# Mutating a nanobody against a PadR family regulator

The target was a PadR family transcriptional regulator from Candidatus Bipolaricaulota: MRGFTHCWLLLQLARGPAHGYELLERMAADAPGTDPGYLYRTLRGFEDEGLVRSSWDTSGSGPARRIYAITDQGWDYLRAWSVHIRRTRDQLDRFLNDYAALTHGQGGENDV

Starting nanobody, numbered sequentially along the chain: QVQLVESGGGLVQAGGSLRLSCAASRRSSGIYETAWFRQAPGKEREFVAKIERFAGDTTYGDSVKGRFTISRDKGKNTVYLQMDSLKPEDTAVYYCAAGLVYSDDNSPEYYDYWGQGTQVTVSS

Structure prediction before any mutation:
């Protein structure tokens, strides 16, 4: 599942802008135990490549915090990724269908 | 389609250093990680090092830990392998490889793109 963590993170930002601590919390279901250091390094990498942008959020009463938002380029990355995932899912579906056909077709003892 | 081109190989004396480069032909939206493998004559391809695209996390093979450093140039499609304290046993063709996703181990079969290789020869 490590290979999917960056995609889950970008998907959470596609749902709306968020602070890093909110993202860590949202990641708990699909990428439990995500290291906060890894999350922030990944967000920096996303921003360096233009998939994400950030700004300072000063609306609260505490210190300013960075808020992250997905860019159009980040959406393009997610779209390309969804194509890869769909292809993999289709291959797995073909395997399961073929297996099911073989087990149903083995009910007879006749030679053909 | 991504093409990977290695450079920086050559002949060097034991204890010396070389820096290999792996340039991608264009920015690829799907690449998750880049790795170096090496193959000596008569041997199987051996994992050397890898680096994650966004987080920058690195993994090294046991035989090169402490001597080799993999890095990625910010904003460029280039990955480097700095090889220090070279030994004759490091003599091999070095290959750059890139994986899209699902690289859970260091097996060559999980990498989708490969370079042509660059020769590194370490003389005693």
């Amino acid at each position: 599942m490590r290979g999917f963590t960056h995609c889950w993170l970008l998907l959470q930002l596609a749902r709306g802008p968020a602070h890093g601590y909110e993202l860590l919390e949202r990641m708990a279901a699909d990428a439990p135990g995500t290291d906060p250091g890894y999350l922030y390094r990944t967000l920096r990498g996303f921003e360096d490549e233009g998939l994400v942008r950030s700004s300072w959020d000063t609306s609260g009463s505490g210190p300013a915090r960075r808020i992250y938002a997905i860019t159009d380029q980040g959406w393009d990355y997610l779209r390309a990724w969804s194509v890869h995932i769909r292809r993999t899912r289709d291959q797995l579906d073909r395997f399961l269908n073929d297996y099911a056909a073989l087990t149903h077709g083995q009910g007879g003892e006749n030679d053909v | 389609q991504v093409q990977l081109v290695e450079s920086g190989g050559g002949l060097v004396q034991a204890g010396g250093s070389l820096r290999l480069s792996c340039a991608a032909s264009r920015r690829s939206s799907g690449i998750y990680e880049t790795a170096w493998f090496r193959q000596a004559p008569g041997k199987e391809r051996e994992f050397v090092a890898k680096i994650e695209r966004f987080a920058g996390d690195t993994t090294y093979g046991d035989s090169v830990k402490g001597r080799f450093t993999i890095s990625r140039d910010k904003g460029k499609n280039t990955v480097y392998l700095q090889m220090d304290s070279l030994k004759p046993e490091d003599t091999a063709v070095y290959y750059c490889a890139a994986g899209l996703v699902y690289s859970d181990d260091n097996s060559p079969e999980y990498y989708d793109y490969w370079g042509q290789g660059t020769q590194v020869t370490v003389s005693s």

All structures and effects described here are unverified predictions from a structural model, not measurements.

1. The Ile31→Asn mutation in CDR1 spared predicted affinity. Ile31 had made no lasting contact, whereas Asn31 lay against target His6 and hydrogen-bonded to target Tyr38. Binder Tyr32 lost those same contacts, so one residue probably just relieved its neighbor. The starting sequence remained the working design.

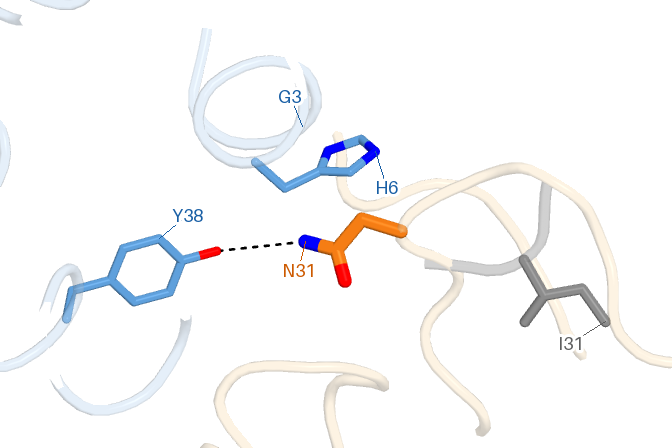
Ile31→Asn near target Gly3, His6 and Tyr38, with the old binder laid onto the new pose (old side chain gray, new orange, target residues blue). Each close-up shows one of several predicted models, with close polar atoms joined by dashes; the description keeps to bonds found in a majority of the models.

2. With Ser29→Arg, Glu52→Val and Ala55→Tyr, the binder was predicted to bind far less readily. Ser29 had touched target Tyr77, while Glu52 and Ala55 had flanked target Tyr38. Valine cannot keep the glutamate's hydrogen bond to Tyr38, and tyrosine may have crowded the site, but the model placed the binder too uncertainly to tell. All three were dropped.

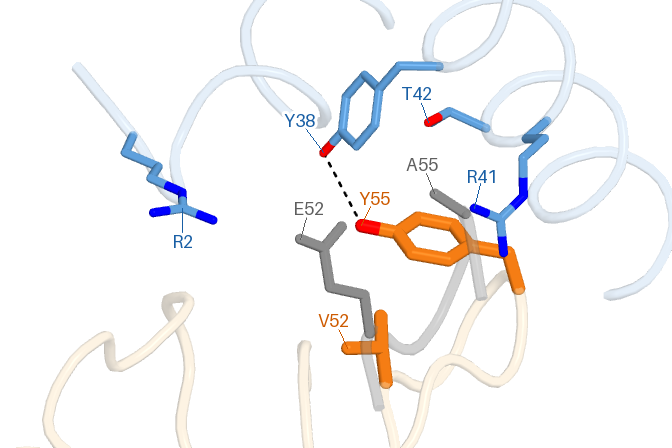
Ala55→Tyr and Glu52→Val with target Arg2, Tyr38, Arg41 and Thr42.

3. Once Asp104→Met was introduced in CDR3, the modelled interaction persisted essentially unaltered. Neither side chain engaged the target consistently, and a new contact between binder Tyr102 and target Met1 brought no evident benefit. Asp104 stayed.

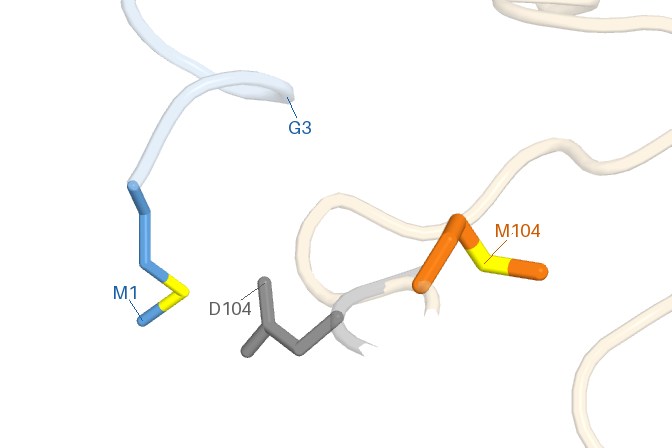
Asp104→Met with target Met1 and Gly3.

4. In this model, Ser29→Asp, Phe54→Lys and Asp57→Leu appeared to leave the binder much worse at binding. No reliable complex emerged. In CDR2, Phe54 had filled a pocket lined by target His6, Thr42, Gly45, Phe46, Glu49, Leu51 and Tyr77, and Asp57 had formed a salt bridge with target Arg41. Burying a charge or losing that bridge could each have been costly. The set was discarded.

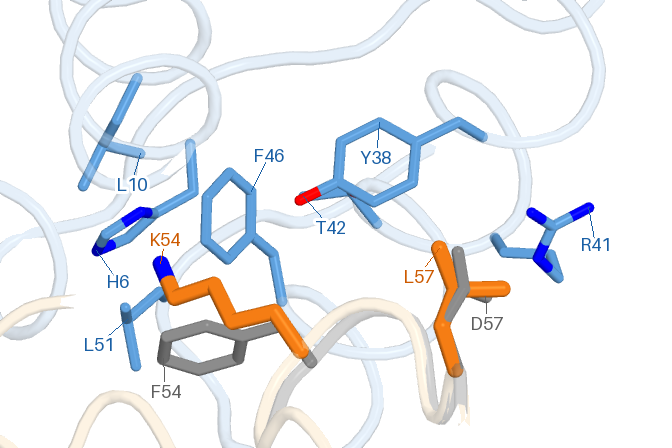
Phe54→Lys and Asp57→Leu, laid onto the earlier design's pose, with target His6, Leu10, Tyr38, Arg41, Thr42, Phe46 and Leu51.

5. With Val101→Phe in CDR3, predicted binding improved. Valine had reached only target Trp81, while phenylalanine also met Phe4 and His84. The larger ring probably covered this aromatic patch more fully, shielding it from water. This became the working design.

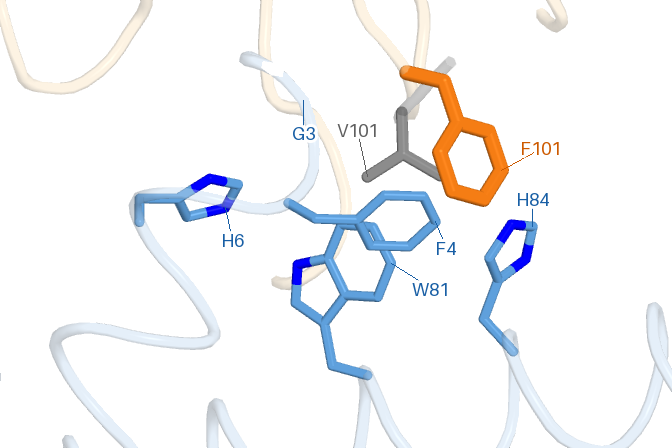
Val101→Phe with target Gly3, Phe4, His6, Trp81 and His84.

6. The Glu52→Leu, Asp57→His and Phe101→Tyr mutations severely compromised predicted affinity, and the binding geometry became uncertain. They removed the acidic groups that had bonded to target Tyr38 and Arg41, and added a hydroxyl beside the aromatic patch. Their separate effects were unresolved, and none was kept.

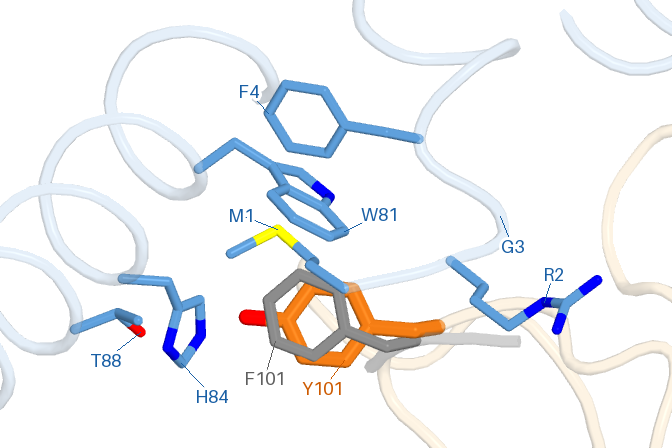
Phe101→Tyr with target Met1, Arg2, Gly3, Phe4, Trp81, His84 and Thr88.

7. Carrying Phe54→Pro alone, the binder was expected to bind far less readily. The model could no longer dock it convincingly. Proline is probably too short to fill the pocket around target Phe46 and Leu51, and its constrained backbone may also have distorted CDR2. Phe54 was retained.

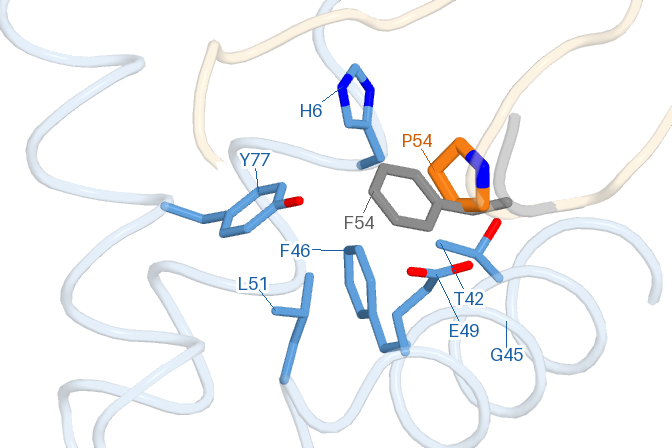
Phe54→Pro with target His6, Thr42, Gly45, Phe46, Glu49, Leu51 and Tyr77.

8. Once Arg53→His and Phe54→Met were introduced, the predicted interaction weakened. His53 gave up the arginine's salt bridge to target Glu49. Met54 stayed in the pocket but no longer reached target His6 or Leu51, suggesting that a flexible chain filled it less well than a ring. Either loss could have mattered, and the pair was rejected.

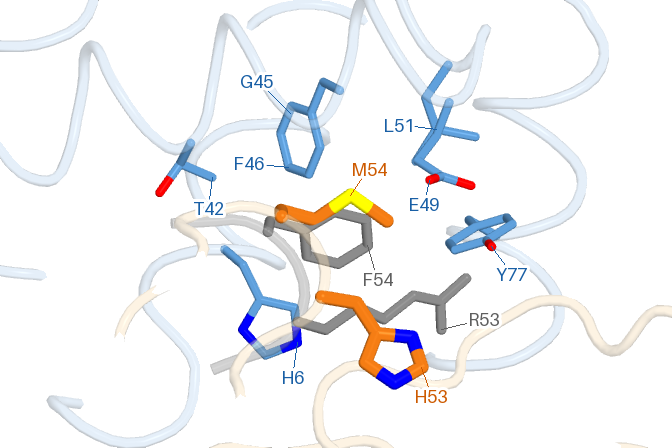
Phe54→Met and Arg53→His with target His6, Thr42, Gly45, Phe46, Glu49, Leu51 and Tyr77.

9. Arg53→Asn and Ala55→Ser appeared to leave the modelled binder worse at binding. The bridge from position 53 to target Glu49 vanished, and both Ser55 and binder Glu52 were out of touch with target Tyr38. New contacts from CDR1 and CDR3 apparently did not offset this loosening of CDR2. Neither mutation was carried forward.

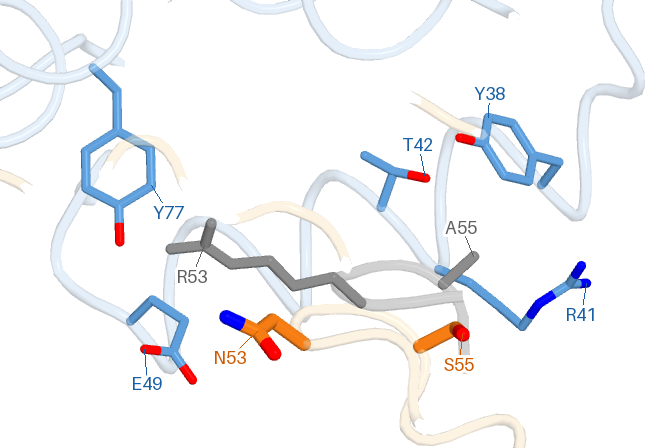
Ala55→Ser and Arg53→Asn with target Tyr38, Arg41, Thr42, Glu49 and Tyr77.

10. With Arg27→Pro and Tyr102→Phe, predicted binding was largely unaffected. Position 27 in CDR1 only grazed the target either way. Phe102 still rested against target Arg2 but lacked the tyrosine's hydrogen bond, while binder Asp57 gained a salt bridge to that arginine, perhaps compensating. The working design stood.

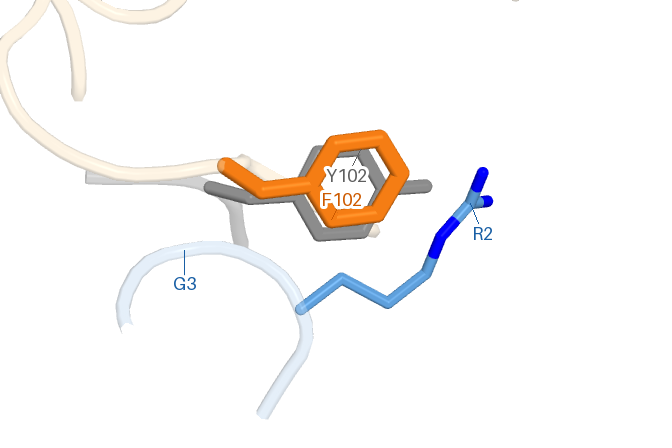
Tyr102→Phe with target Arg2 and Gly3.

11. The Tyr32→Gln and Tyr102→Phe mutations together spared predicted affinity. Tyr32 had touched target Gly3 and His6 and hydrogen-bonded to Tyr38. Glutamine instead bonded to target His6 and Tyr77 and leaned on Trp81, while Phe102 again lost the hydrogen bond to target Arg2. It looked like an even trade, and neither was adopted.

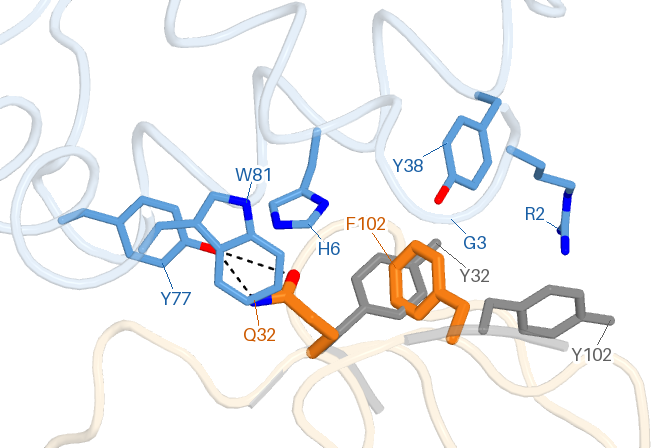
Tyr32→Gln and Tyr102→Phe with target Arg2, Gly3, His6, Tyr38, Tyr77 and Trp81.

12. Given Gly30→Trp and Leu100→Phe, the binder was predicted to bind more readily. Leu100 had met only target His84, but Phe100 nestled among Cys7, Trp81, His84 and Ile85. Trp30 merely brushed target Trp81, although nearby the backbone of binder Ser29 gained a hydrogen bond to it. Binder Arg53 also gained one to target Tyr77. Fuller nonpolar burial at position 100 was a plausible cause, though it was not tested alone. Both mutations entered the working design.

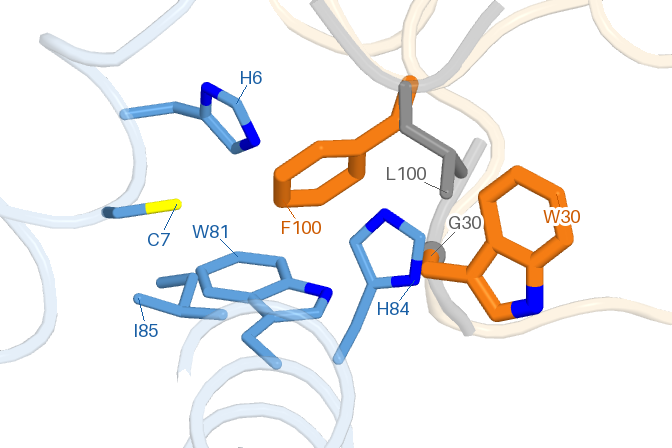
Leu100→Phe and Gly30→Trp with target His6, Cys7, Trp81, His84 and Ile85.

13. Once Phe54→Leu, Phe100→Pro and Phe101→Val were introduced, the computed interaction weakened sharply. Leu54 no longer reached target Glu49, Leu51 or Trp81, Pro100 lost target Cys7 and Ile85, and Val101 lost target Phe4. Shrinking all three rings probably left both hydrophobic sites underfilled. The phenylalanines stayed.

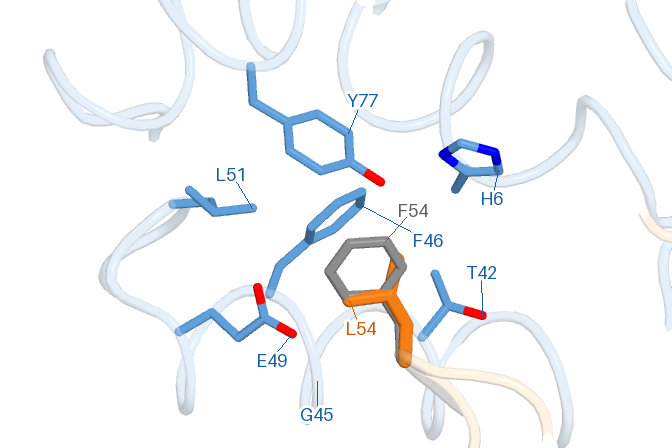
Phe54→Leu with target His6, Thr42, Gly45, Phe46, Glu49, Leu51 and Tyr77.

14. In this model, Ser28→Ile, Ser29→Arg and Tyr32→Gly appeared to leave the binder better at binding. Arg29 kept the serine's contact with target Tyr77 and backbone bond to Trp81, and extended to Ala80. Position 28 stayed clear of the target. Gly32 surrendered the tyrosine's contacts, but binder Tyr102 took over at target Gly3 and His6, possibly using the vacated space. All three joined the working design. Since Ser29→Arg also featured in design 2, the CDR2 mutations were the likelier problem there.

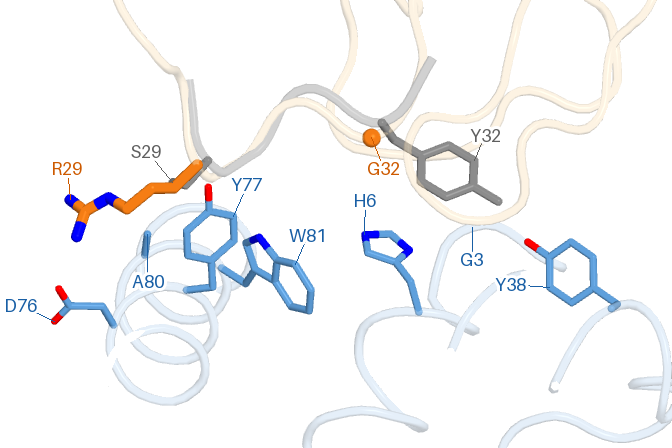
Ser29→Arg and Tyr32→Gly with target Gly3, His6, Tyr38, Asp76, Tyr77, Ala80 and Trp81.

15. With Phe101→Arg, predicted binding was about the same. By now Phe101 touched only target Phe4, with binder Phe100 covering Trp81 and His84. Arginine lay along target Gly3 and Phe4, suggesting that a long side chain could serve as well as a ring in this reduced role. Phe101 remained.

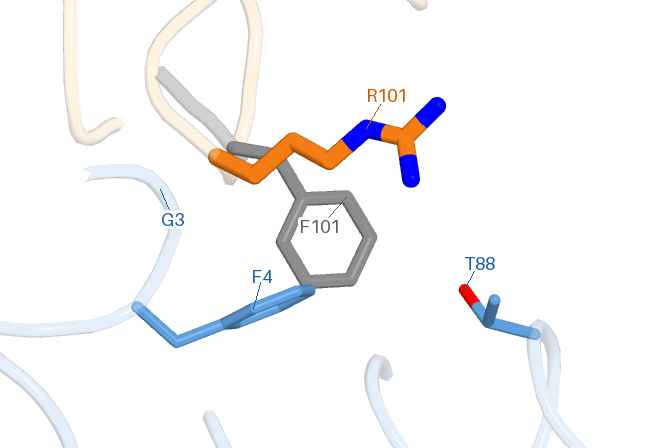
Phe101→Arg with target Gly3, Phe4 and Thr88.

16. The Arg53→Lys, Phe100→Val and Tyr102→Thr mutations left predicted affinity roughly intact. Lys53 touched target Glu49 without a salt bridge, and Val100 kept only target His84. Thr102 replaced the tyrosine's nonpolar contacts with hydrogen bonds to the backbone of target Gly3, and binder Trp30 engaged target Tyr77 and Trp81. These gains may have balanced the losses, though the contacts did not fully explain the tolerance. The set was not kept.

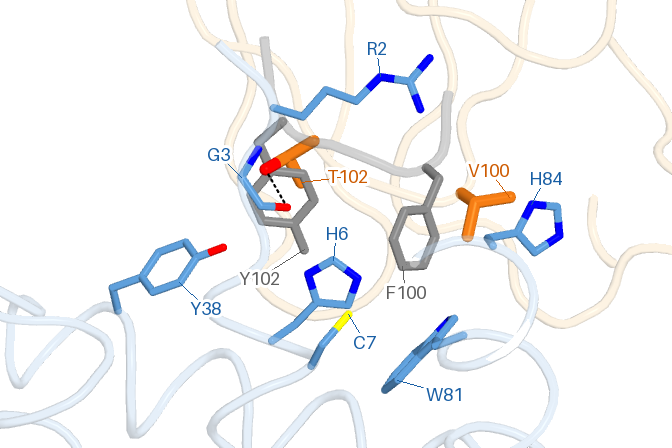
Phe100→Val and Tyr102→Thr with target Arg2, Gly3, His6, Cys7, Tyr38, Trp81 and His84.

17. Bearing Asp112→Glu in CDR3, the binder was expected to bind as before. Aspartate had only skimmed target His84, and the longer glutamate hydrogen-bonded to it. Such a peripheral bond probably competes with water and adds little. Asp112 was retained.

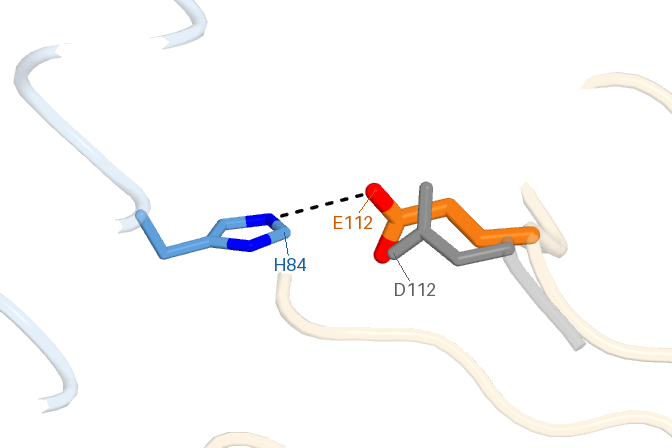
Asp112→Glu with target His84.

Design 14 was the best overall, combining Ser28→Ile, Ser29→Arg, Gly30→Trp, Tyr32→Gly, Leu100→Phe and Val101→Phe. It was predicted to bind far better than the starting nanobody, with moderate confidence in the modelled interface.

Final sequence: QVQLVESGGGLVQAGGSLRLSCAASRRIRWIGETAWFRQAPGKEREFVAKIERFAGDTTYGDSVKGRFTISRDKGKNTVYLQMDSLKPEDTAVYYCAAGFFYSDDNSPEYYDYWGQGTQVTVSS

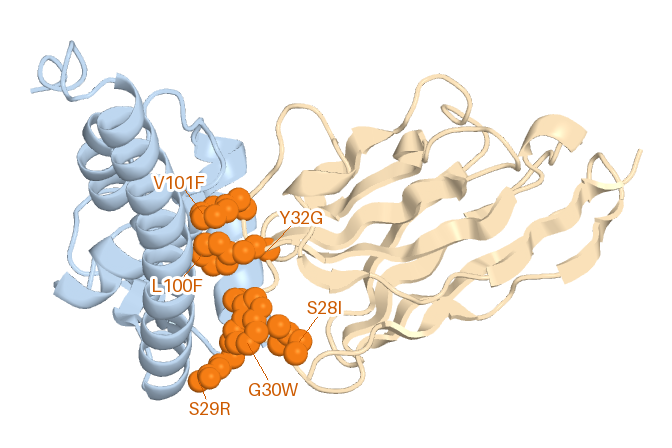
The whole final complex, with the target pale blue, the binder pale orange and side chains that differ from the start as orange spheres.

The predictions favored a binder that filled two hydrophobic sites. Binder position 54 was best served by phenylalanine, seated in the pocket around target Phe46 and Leu51. Proline there was damaging alone, and every combination containing lysine, methionine or leucine at that position also fared worse. Large side chains at binder positions 100 and 101 suited the surface formed by target Phe4, Cys7, Trp81, His84 and Ile85. This site was more forgiving, accepting arginine at 101 or, with accompanying mutations, valine at 100.

Around the pocket, the predictions favored complementary charges: binder Glu52 and Asp57 facing target Arg2, Tyr38 and Arg41, a long basic residue at binder position 53 facing target Glu49, and framework Arg72 and Lys74 paired with target Glu49 and Asp48, respectively. The framework pair was never varied. A small Ala55 fitted beside target Tyr38, and CDR1 did well with Arg29 along target Tyr77 and Ala80, together with glycine at binder position 32.

The changes to avoid were replacing Phe54, stripping charges from CDR2 and shrinking all three phenylalanines at once. Extra peripheral contacts, or contacts simply handed from one residue to another, offered little predicted gain on their own.